A tryptophan on one helix of the target, an HTH lysR-type domain-containing protein, lies at the middle of the site explored here. A 66-residue minibinder surrounds it with two helices and nearby loops.

Target sequence: MTAKHRLKLQARIYCGDEIAMGPGKADLLEAIDHEGSISAAARVLGMSYRRAWLLVDAMNRCWKVPLVEAVAGGGRERGARVTEDGRTVLAQFRGLQARMAQLAQSEEYAALEQTLRRDPLAPKAP

Starting binder: DDEGIEASSEQINGILREFAADLRADPSPEGIQETIDEAKAIYRMMSPSSKALFLERFQKVMKRFQ

Folding the sequences together gives this model.
């Protein structure tokens, strides 16, 4: 992603009425893969513990295979891990995000940007 | 493993503080039911020992709003 947020594109994948994958869930899955627990991943992301657990529940109900599972014999601070299928789903979603980011190089966006101010005008005085 | 995700006492307390805050912000029957549904979803993922501790502490939280 660019350092300047002039074009923001986000994808969400649905399973029925539930969001099966999106930027937040992808970030959480990646953080769990790194940290080895839902709580540690939430802390790193500045995400509430409750929300992190609910997002894991949603992902595991939406996909045909679980993305996050309990660690055998674990139980202390490292009770969860991302499954191989979870890593695959994450990699495919990140690939989708990368292809979407390429739209910043589109002719359509270039045309829009030529008429876009660098900064907005100040609000009108009453 | 094999019977759920282990959650430490600190993790459980963190979740419950957040539920308590949500109940204070929306004590309606709908808000209470939403909290119960979310708690059930989390509970189902937990190991047996984590389930026992979570349920005990969750019941104490719910008592304050009944």
């Amino acid at each position: 992603m660019t350092a300047k947020h002039r074009l923001k594109l986000q994808a969400r994948i649905y399973c029925g009425d539930e969001i099966a994958m999106g930027p937040g869930k992808a970030d959480l899955l990646e953080a769990i893969d790194h940290e080895g627990s839902i709580s540690a991943a939430a802390r790193v992301l500045g995400m509430s513990y409750r929300r992190a657990w609910l997002l894991v529940d949603a992902m595991n109900r939406c996909w045909k295979v679980p993305l996050v599972e309990a660690v055998a014999g674990g139980g202390r601070e490292r009770g969860a891990r991302v499954t191989e299928d979870g890593r695959t789903v994450l990699a495919q979603f990140r690939g989708l995000q990368a292809r979407m980011a390429q739209l910043a190089q589109s002719e359509e966006y270039a045309a829009l940007e030529q008429t876009l101010r660098r900064d907005p005008l100040a609000p009108k005085a009453p | 493993d094999d019977e759920g995700i282990e959650a430490s006492s600190e993790q459980i307390n963190g979740i419950l503080r957040e539920f308590a805050a949500d109940l204070r912000a929306d004590p309606s029957p709908e808000g209470i039911q939403e909290t119960i549904d979310e708690a059930k979803a989390i509970y189902r993922m937990m190991s047996p020992s984590s389930k026992a501790l979570f349920l005990e502490r969750f019941q104490k939280v719910m008592k304050r709003f009944q």

In the starting design, binder residues I5, A7, I15, I42, M45 and M46 all touch the target's W53, while the binder's E18, F19, D22 and E38 gather around the target's R50. Each trial mutates the current lead, meaning the best binder so far, and is compared with it. Every structure and every effect on binding comes from a computer prediction, and none is measured.

## Trial 1: R44→H

What does R44→H do in the binder's second helix? It ranks about the same, and the starting design remains the current lead. The arginine only grazes the target's D57, and histidine finds no lasting contact, so there seems to be little at stake in this exchange.

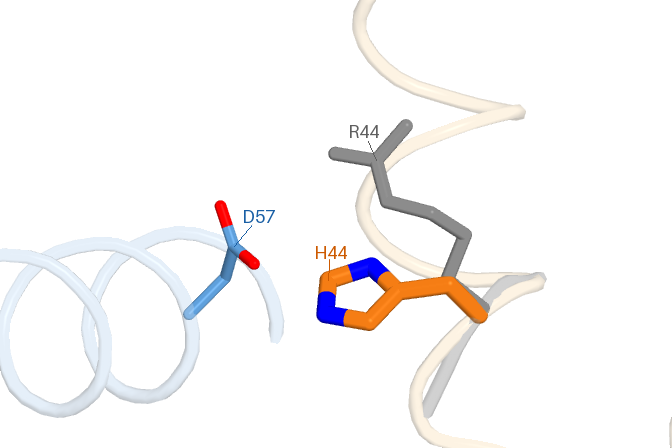
R44→H near target D57, with the old side chain gray, the new one orange and target residues blue. Here and below, any dashes link polar atoms that lie close in one sampled model; some don't hold up in repeat predictions, and the text doesn't count them.

## Trial 2: I42→L

How does I42→L, a swap between isomers in the same helix, fare? It ranks worse and is dropped. Isoleucine rests against the target's R50, W53 and L54, whereas leucine keeps only W53 and L54. The binder's A7 and I15 also lose W53, and its Q11 shifts from target S39 to Y49. Moving the branch of the side chain apparently disturbs the packing around the tryptophan.

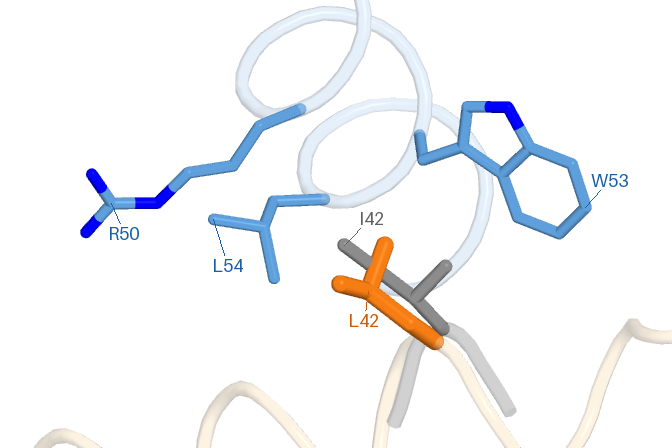
I42→L beside target R50, W53 and L54.

## Trial 3: D2→E and I42→V

What if I42→V is paired with D2→E in the binder's opening loop? The pair is a predicted loss. Neither acid at position 2 holds a contact with the target. Valine, one carbon smaller than isoleucine, still touches target W53 and L54 but misses R50. That makes it the likelier cause, though this trial cannot separate the mutations.

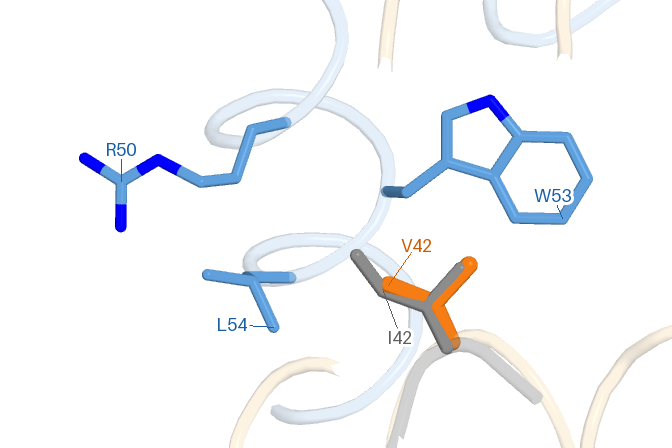
I42→V with target R50, W53 and L54.

## Trial 4: I42→V

And I42→V by itself? It also ranks worse, so valine needs no help from D2→E to lower the ranking. This time the binder cannot be placed reliably, leaving its contacts unknown. Isoleucine's extra carbon may help fill the space beside the target's R50, W53 and L54.

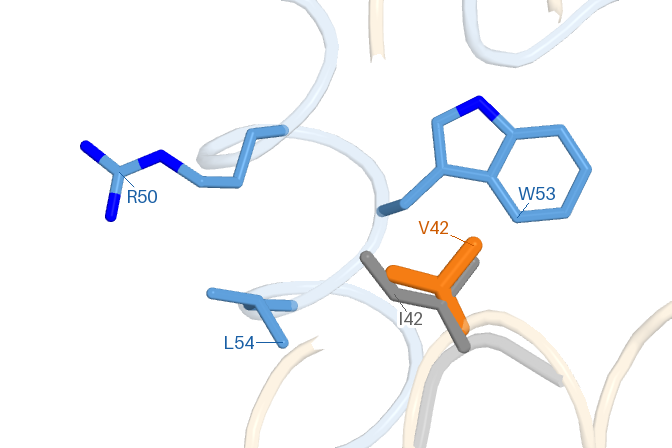
I42→V next to target R50, W53 and L54.

## Trial 5: A7→Y

What comes of A7→Y in the opening loop? The result is a large predicted loss. Alanine sets its methyl group against the target's W53, and the tyrosine variant has no dependable bound arrangement. A plausible reading is that the loop lies too close to the target to admit an aromatic ring here.

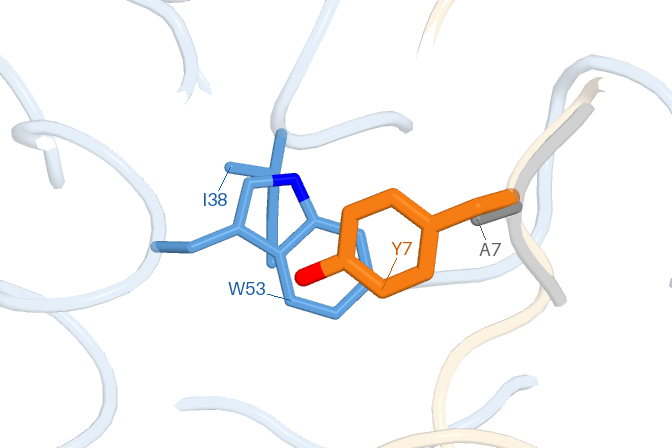
A7→Y laid onto the earlier design's pose, with target I38 and W53.

## Trial 6: I42→E

How does the second helix respond to a charge, through I42→E? The design ranks far worse, and its position on the target is uncertain. Although the target's positive R50 is nearby, isoleucine also covers W53 and L54. Burying a carboxylate against those nonpolar surfaces would probably cost more than attraction to the arginine could repay.

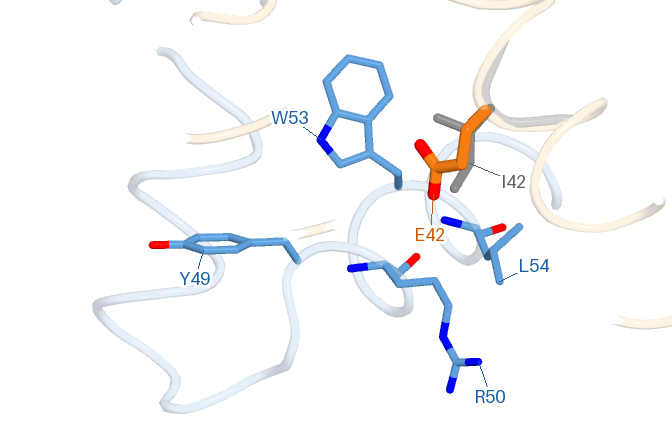
I42→E overlaid on the earlier pose, with target Y49, R50, W53 and L54.

## Trial 7: E18→Y

What is the effect of E18→Y in the first helix? It is predicted to be very harmful. Glutamate lies against the target's S48 and R50 and hydrogen-bonds to the backbone of Y49 and R50. Backbone NH groups at the start of a helix are natural partners for a carboxylate, and tyrosine probably cannot stand in, though the variant gives no trustworthy structure to check.

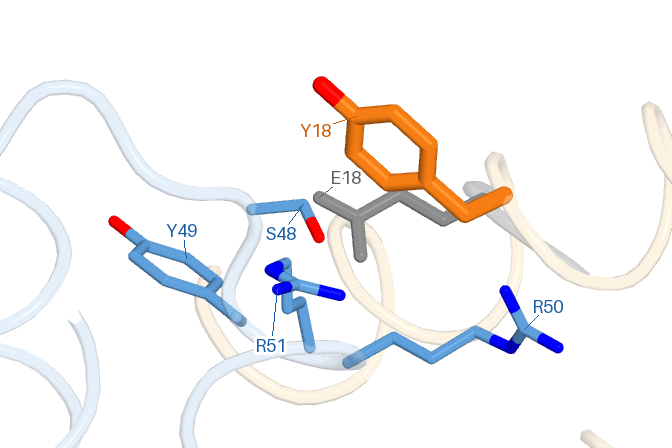
E18→Y near target S48, Y49, R50 and R51.

## Trial 8: E6→P

Where does E6→P, in the opening loop, leave the design? It ranks better and becomes the current lead. Glutamate touches the target's G75, while proline meets R76 and G79 in the same target loop. Elsewhere, binder Q11 gains target Y49, and binder E18 trades its packing against S48 for a hydrogen bond while losing its bond to the R50 backbone. Proline restricts backbone motion, so it may hold the binder's loop in a shape that suits this surface.

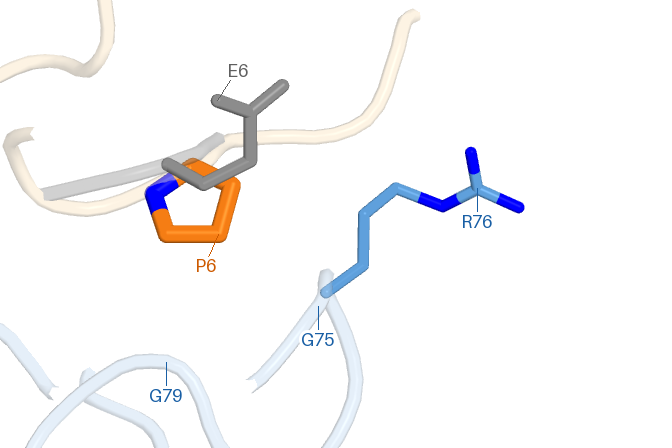
E6→P beside target G75, R76 and G79.

## Trial 9: S50→A

Does S50→A in the binder's third helix matter? It is predicted to be harmless but brings no gain, so serine stays. Neither side chain has a persistent contact with the target. Binder I5 loses target A80 and binder Q11 loses Y49, with no evident effect on the ranking.

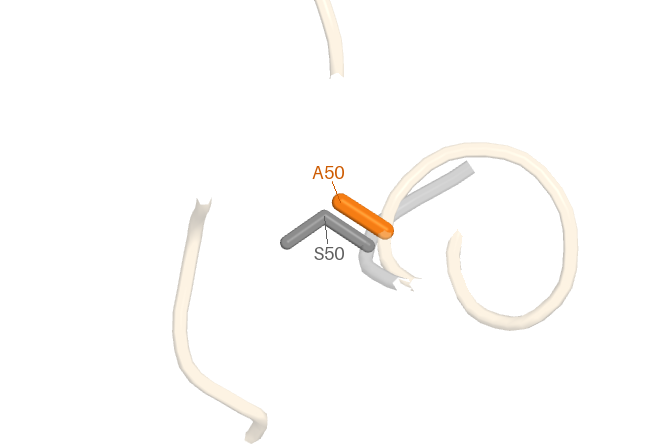
S50→A, with no target residue close enough to be drawn.

## Trial 10: D22→W

What happens with D22→W in the first helix? It is predicted to be harmful. Aspartate forms a salt bridge with the target's R50, and tryptophan simply leans on that arginine. Aromatic rings can pair well with arginine, but here the charge pairing appears to be worth more.

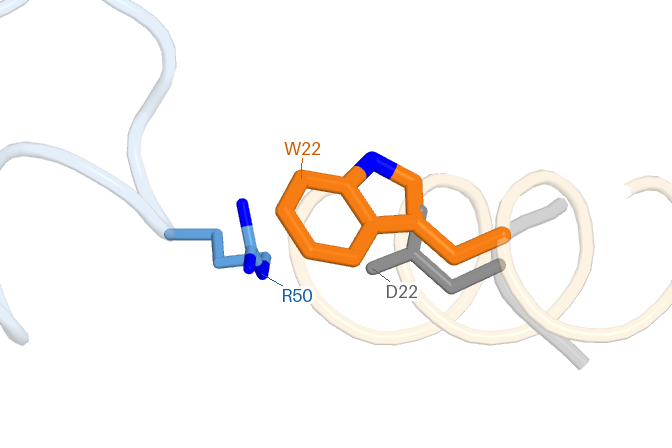
D22→W beside target R50.

## Trial 11: I5→Y and S8→M

How do I5→Y and S8→M fare together in the opening loop? They rank far worse, with no reliable placement of the binder. In the current lead, I5 nestles among the target's I38, W53, A70 and A80, while S8 just brushes R76. Tyrosine may be too large for that nonpolar hollow, but the methionine could share the blame.

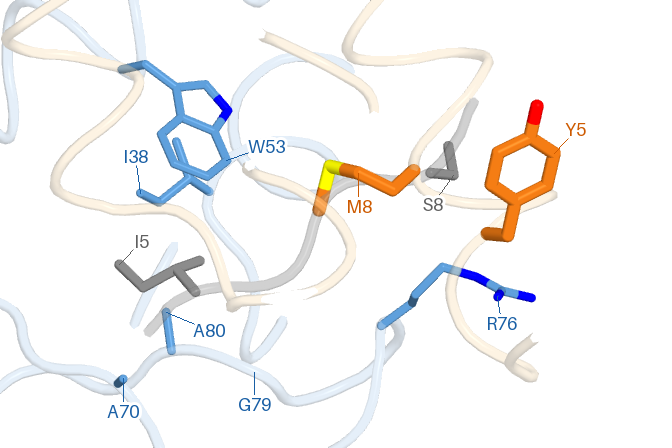
I5→Y and S8→M laid onto the earlier pose, with target I38, W53, A70, R76, G79 and A80.

## Trial 12: E38→Q

What follows when E38→Q removes a charge from the second helix? It is a predicted gain, and Q38 joins P6 in the current lead. A salt bridge to the target's R50 becomes a hydrogen bond, and the contact with L54 remains. With binder E18 and D22 already near R50, another acid may be unnecessary, and a neutral amide may sit more easily against the leucine.

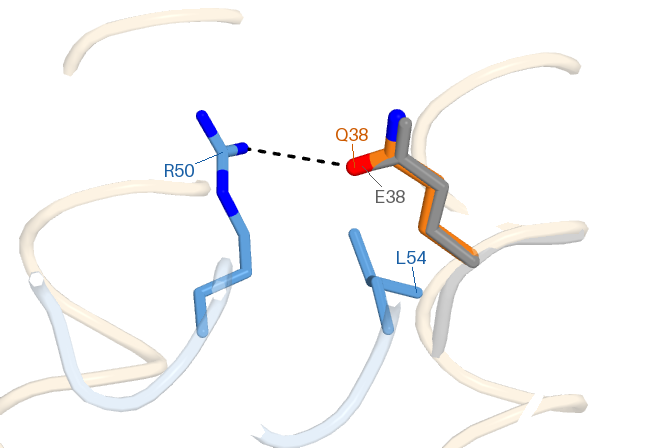
E38→Q with target R50 and L54.

## Trial 13: I15→K and D22→N

What about I15→K with D22→N, both in the first helix? Together they bring a large predicted loss, and the complex is too uncertain to read. I15 normally lies against the target's Y49, R50 and W53, and D22 pairs with R50. Lysine would put a positive charge near that arginine just as asparagine removes a negative one, so either mutation could contribute.

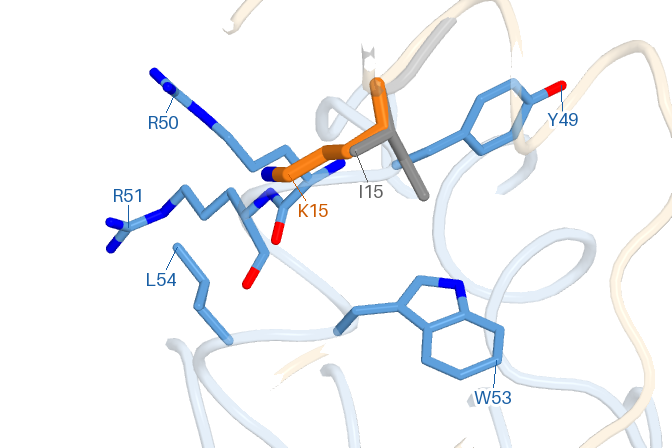
I15→K overlaid on the earlier pose, with target Y49, R50, R51, W53 and L54.

## Trial 14: F19→E

How does F19→E, in the same helix, compare with the current lead? It ranks far worse. Phenylalanine lies against the target's R50, and glutamate keeps that contact and adds a salt bridge, so the contacts alone do not explain the result. Perhaps the ring supports the binder's own fold, or another acid is unwelcome between its E18 and D22.

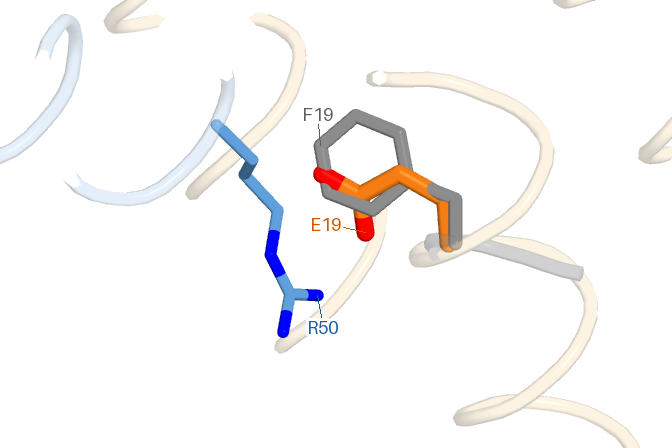
F19→E next to target R50.

## Trial 15: I15→V and M45→E

What do I15→V in the first helix and M45→E in the second do together? They are predicted to be very harmful, and no convincing bound structure emerges. Methionine spans the target's W53, V56 and D57, so glutamate would face both nonpolar surface and a like charge. Valine may also loosen the fit against target Y49, R50 and W53, and the two effects cannot be told apart.

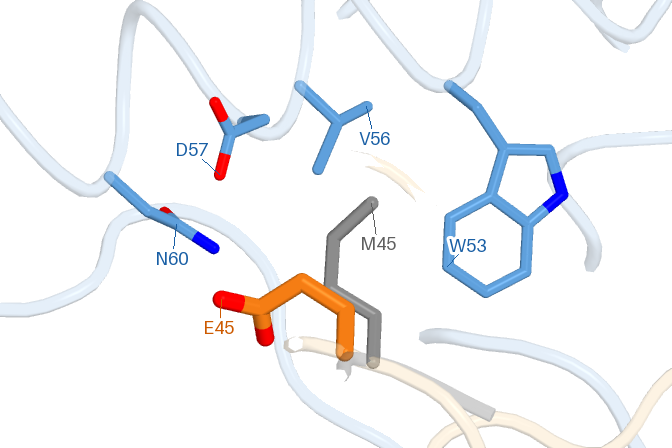
M45→E near target W53, V56, D57 and N60.

## Trial 16: E10→D and I42→L

How does I42→L behave alongside E10→D in the first helix? The combination ranks worse. In the current lead, E10 touches and hydrogen-bonds to the target's Y49, which the shorter aspartate no longer holds. Leucine keeps isoleucine's contacts with target W53 and L54, but binder I15 loses W53, as in trial 2. The repeat suggests that leucine unsettles its neighbour, although E10→D may add to the loss.

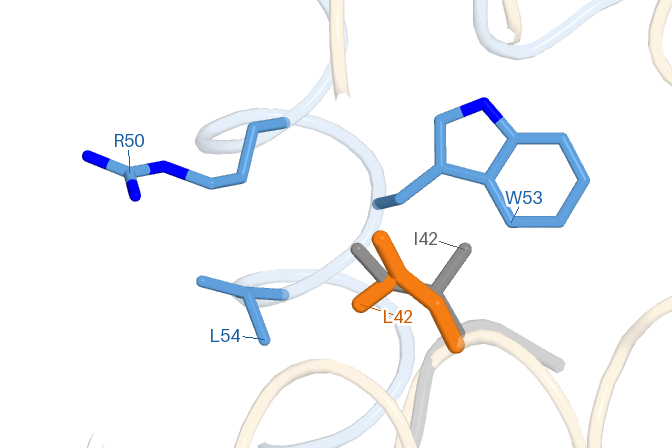
I42→L with target R50, W53 and L54.

## Trial 17: D22→E

Does lengthening a first-helix acid with D22→E make a difference? The design ranks about level, and D22 is retained. Glutamate preserves the salt bridge to the target's R50 and adds packing against it. Binder E18 also regains packing with target S48 and bonds to the Y49 and R50 backbone. These additions bring no predicted gain, suggesting that charge matters more than length at position 22.

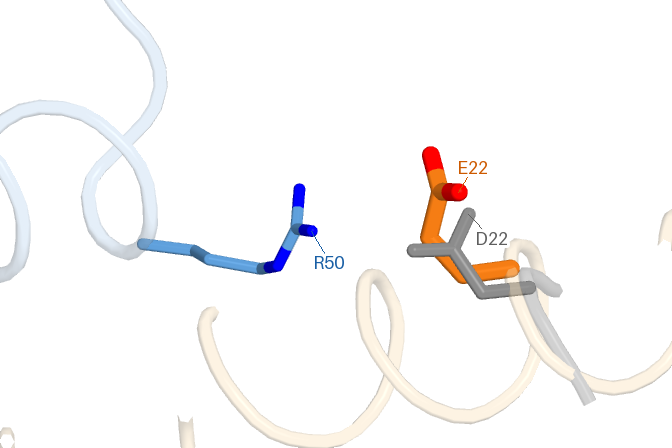
D22→E beside target R50.

## Trial 18: I15→D

What does I15→D do in the first helix? It produces a large predicted loss, and the binder's placement becomes unreliable. With no accompanying mutation, the effect belongs to position 15. Isoleucine offers a nonpolar surface to the target's Y49, R50 and W53, which a short, charged aspartate is unlikely to replace.

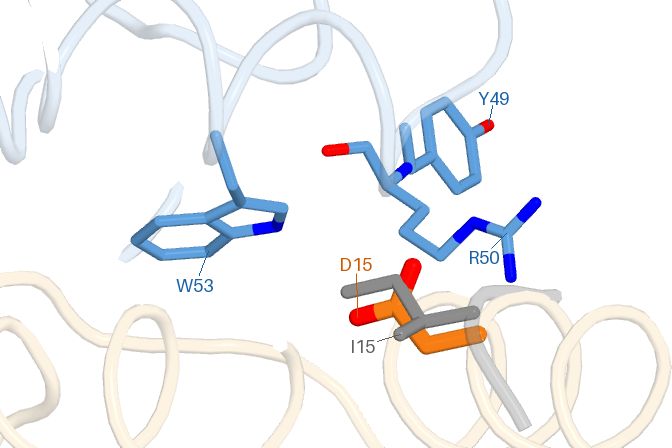
I15→D among target Y49, R50 and W53.

## Trial 19: Q11→E and G31→M

What results from Q11→E in the first helix and G31→M in the second? The pair is predicted to be helpful, and both mutations enter the current lead. Glutamine touches the target's S39 and Y49 and hydrogen-bonds to S39. Glutamate still touches both, but also reaches W53 and makes its hydrogen bond there instead, presumably to the ring NH. Position 31 has no stable target contact before or after, yet methionine favors a helix more than glycine does, so neither mutation can take sole credit.

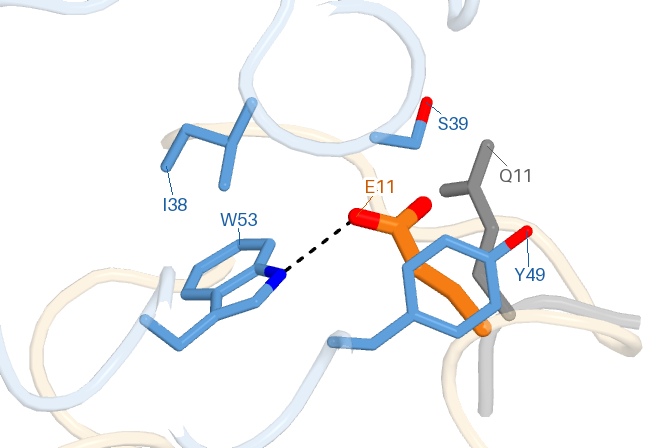
Q11→E with target I38, S39, Y49 and W53.

## The resulting design

Which design ranks best overall? It is the one carrying E6→P, Q11→E, G31→M and E38→Q. It ranks far better than the start, and its interface is predicted with confidence.

Final binder: DDEGIPASSEEINGILREFAADLRADPSPEMIQETIDQAKAIYRMMSPSSKALFLERFQKVMKRFQ

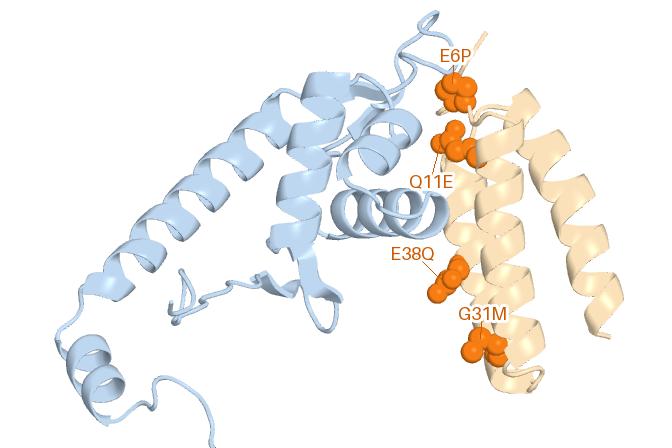
The whole final complex, with the target pale blue, the binder pale orange and side chains that differ from the start as orange spheres.

## What the target wants

What should a binder offer this site? The predictions favor a close, mostly nonpolar fit around the target's W53, supplied by binder I5, A7, I15, I42, M45 and M46. Isoleucine outranks leucine, valine and glutamate at position 42, and aspartate at 15, while small alanine outranks tyrosine at 7. The case for I5 and M45 rests on contacts and paired mutations, and M46 is untested.

Around the target's R50, the predictions favor glutamate at binder position 18, either acid at 22, phenylalanine at 19 and neutral glutamine at 38. In the final design Q38 keeps only its contact with target L54, so its hydrogen bond may be dispensable. Binder P6 meets the target's loop, E10 bonds to Y49, and E11, favored in company with M31, bonds to W53.

The predictions argue against bulky rings at binder positions 7, 18 and 22, and against acids at 15, 19 and 42, even where a new salt bridge to the target's R50 is within reach.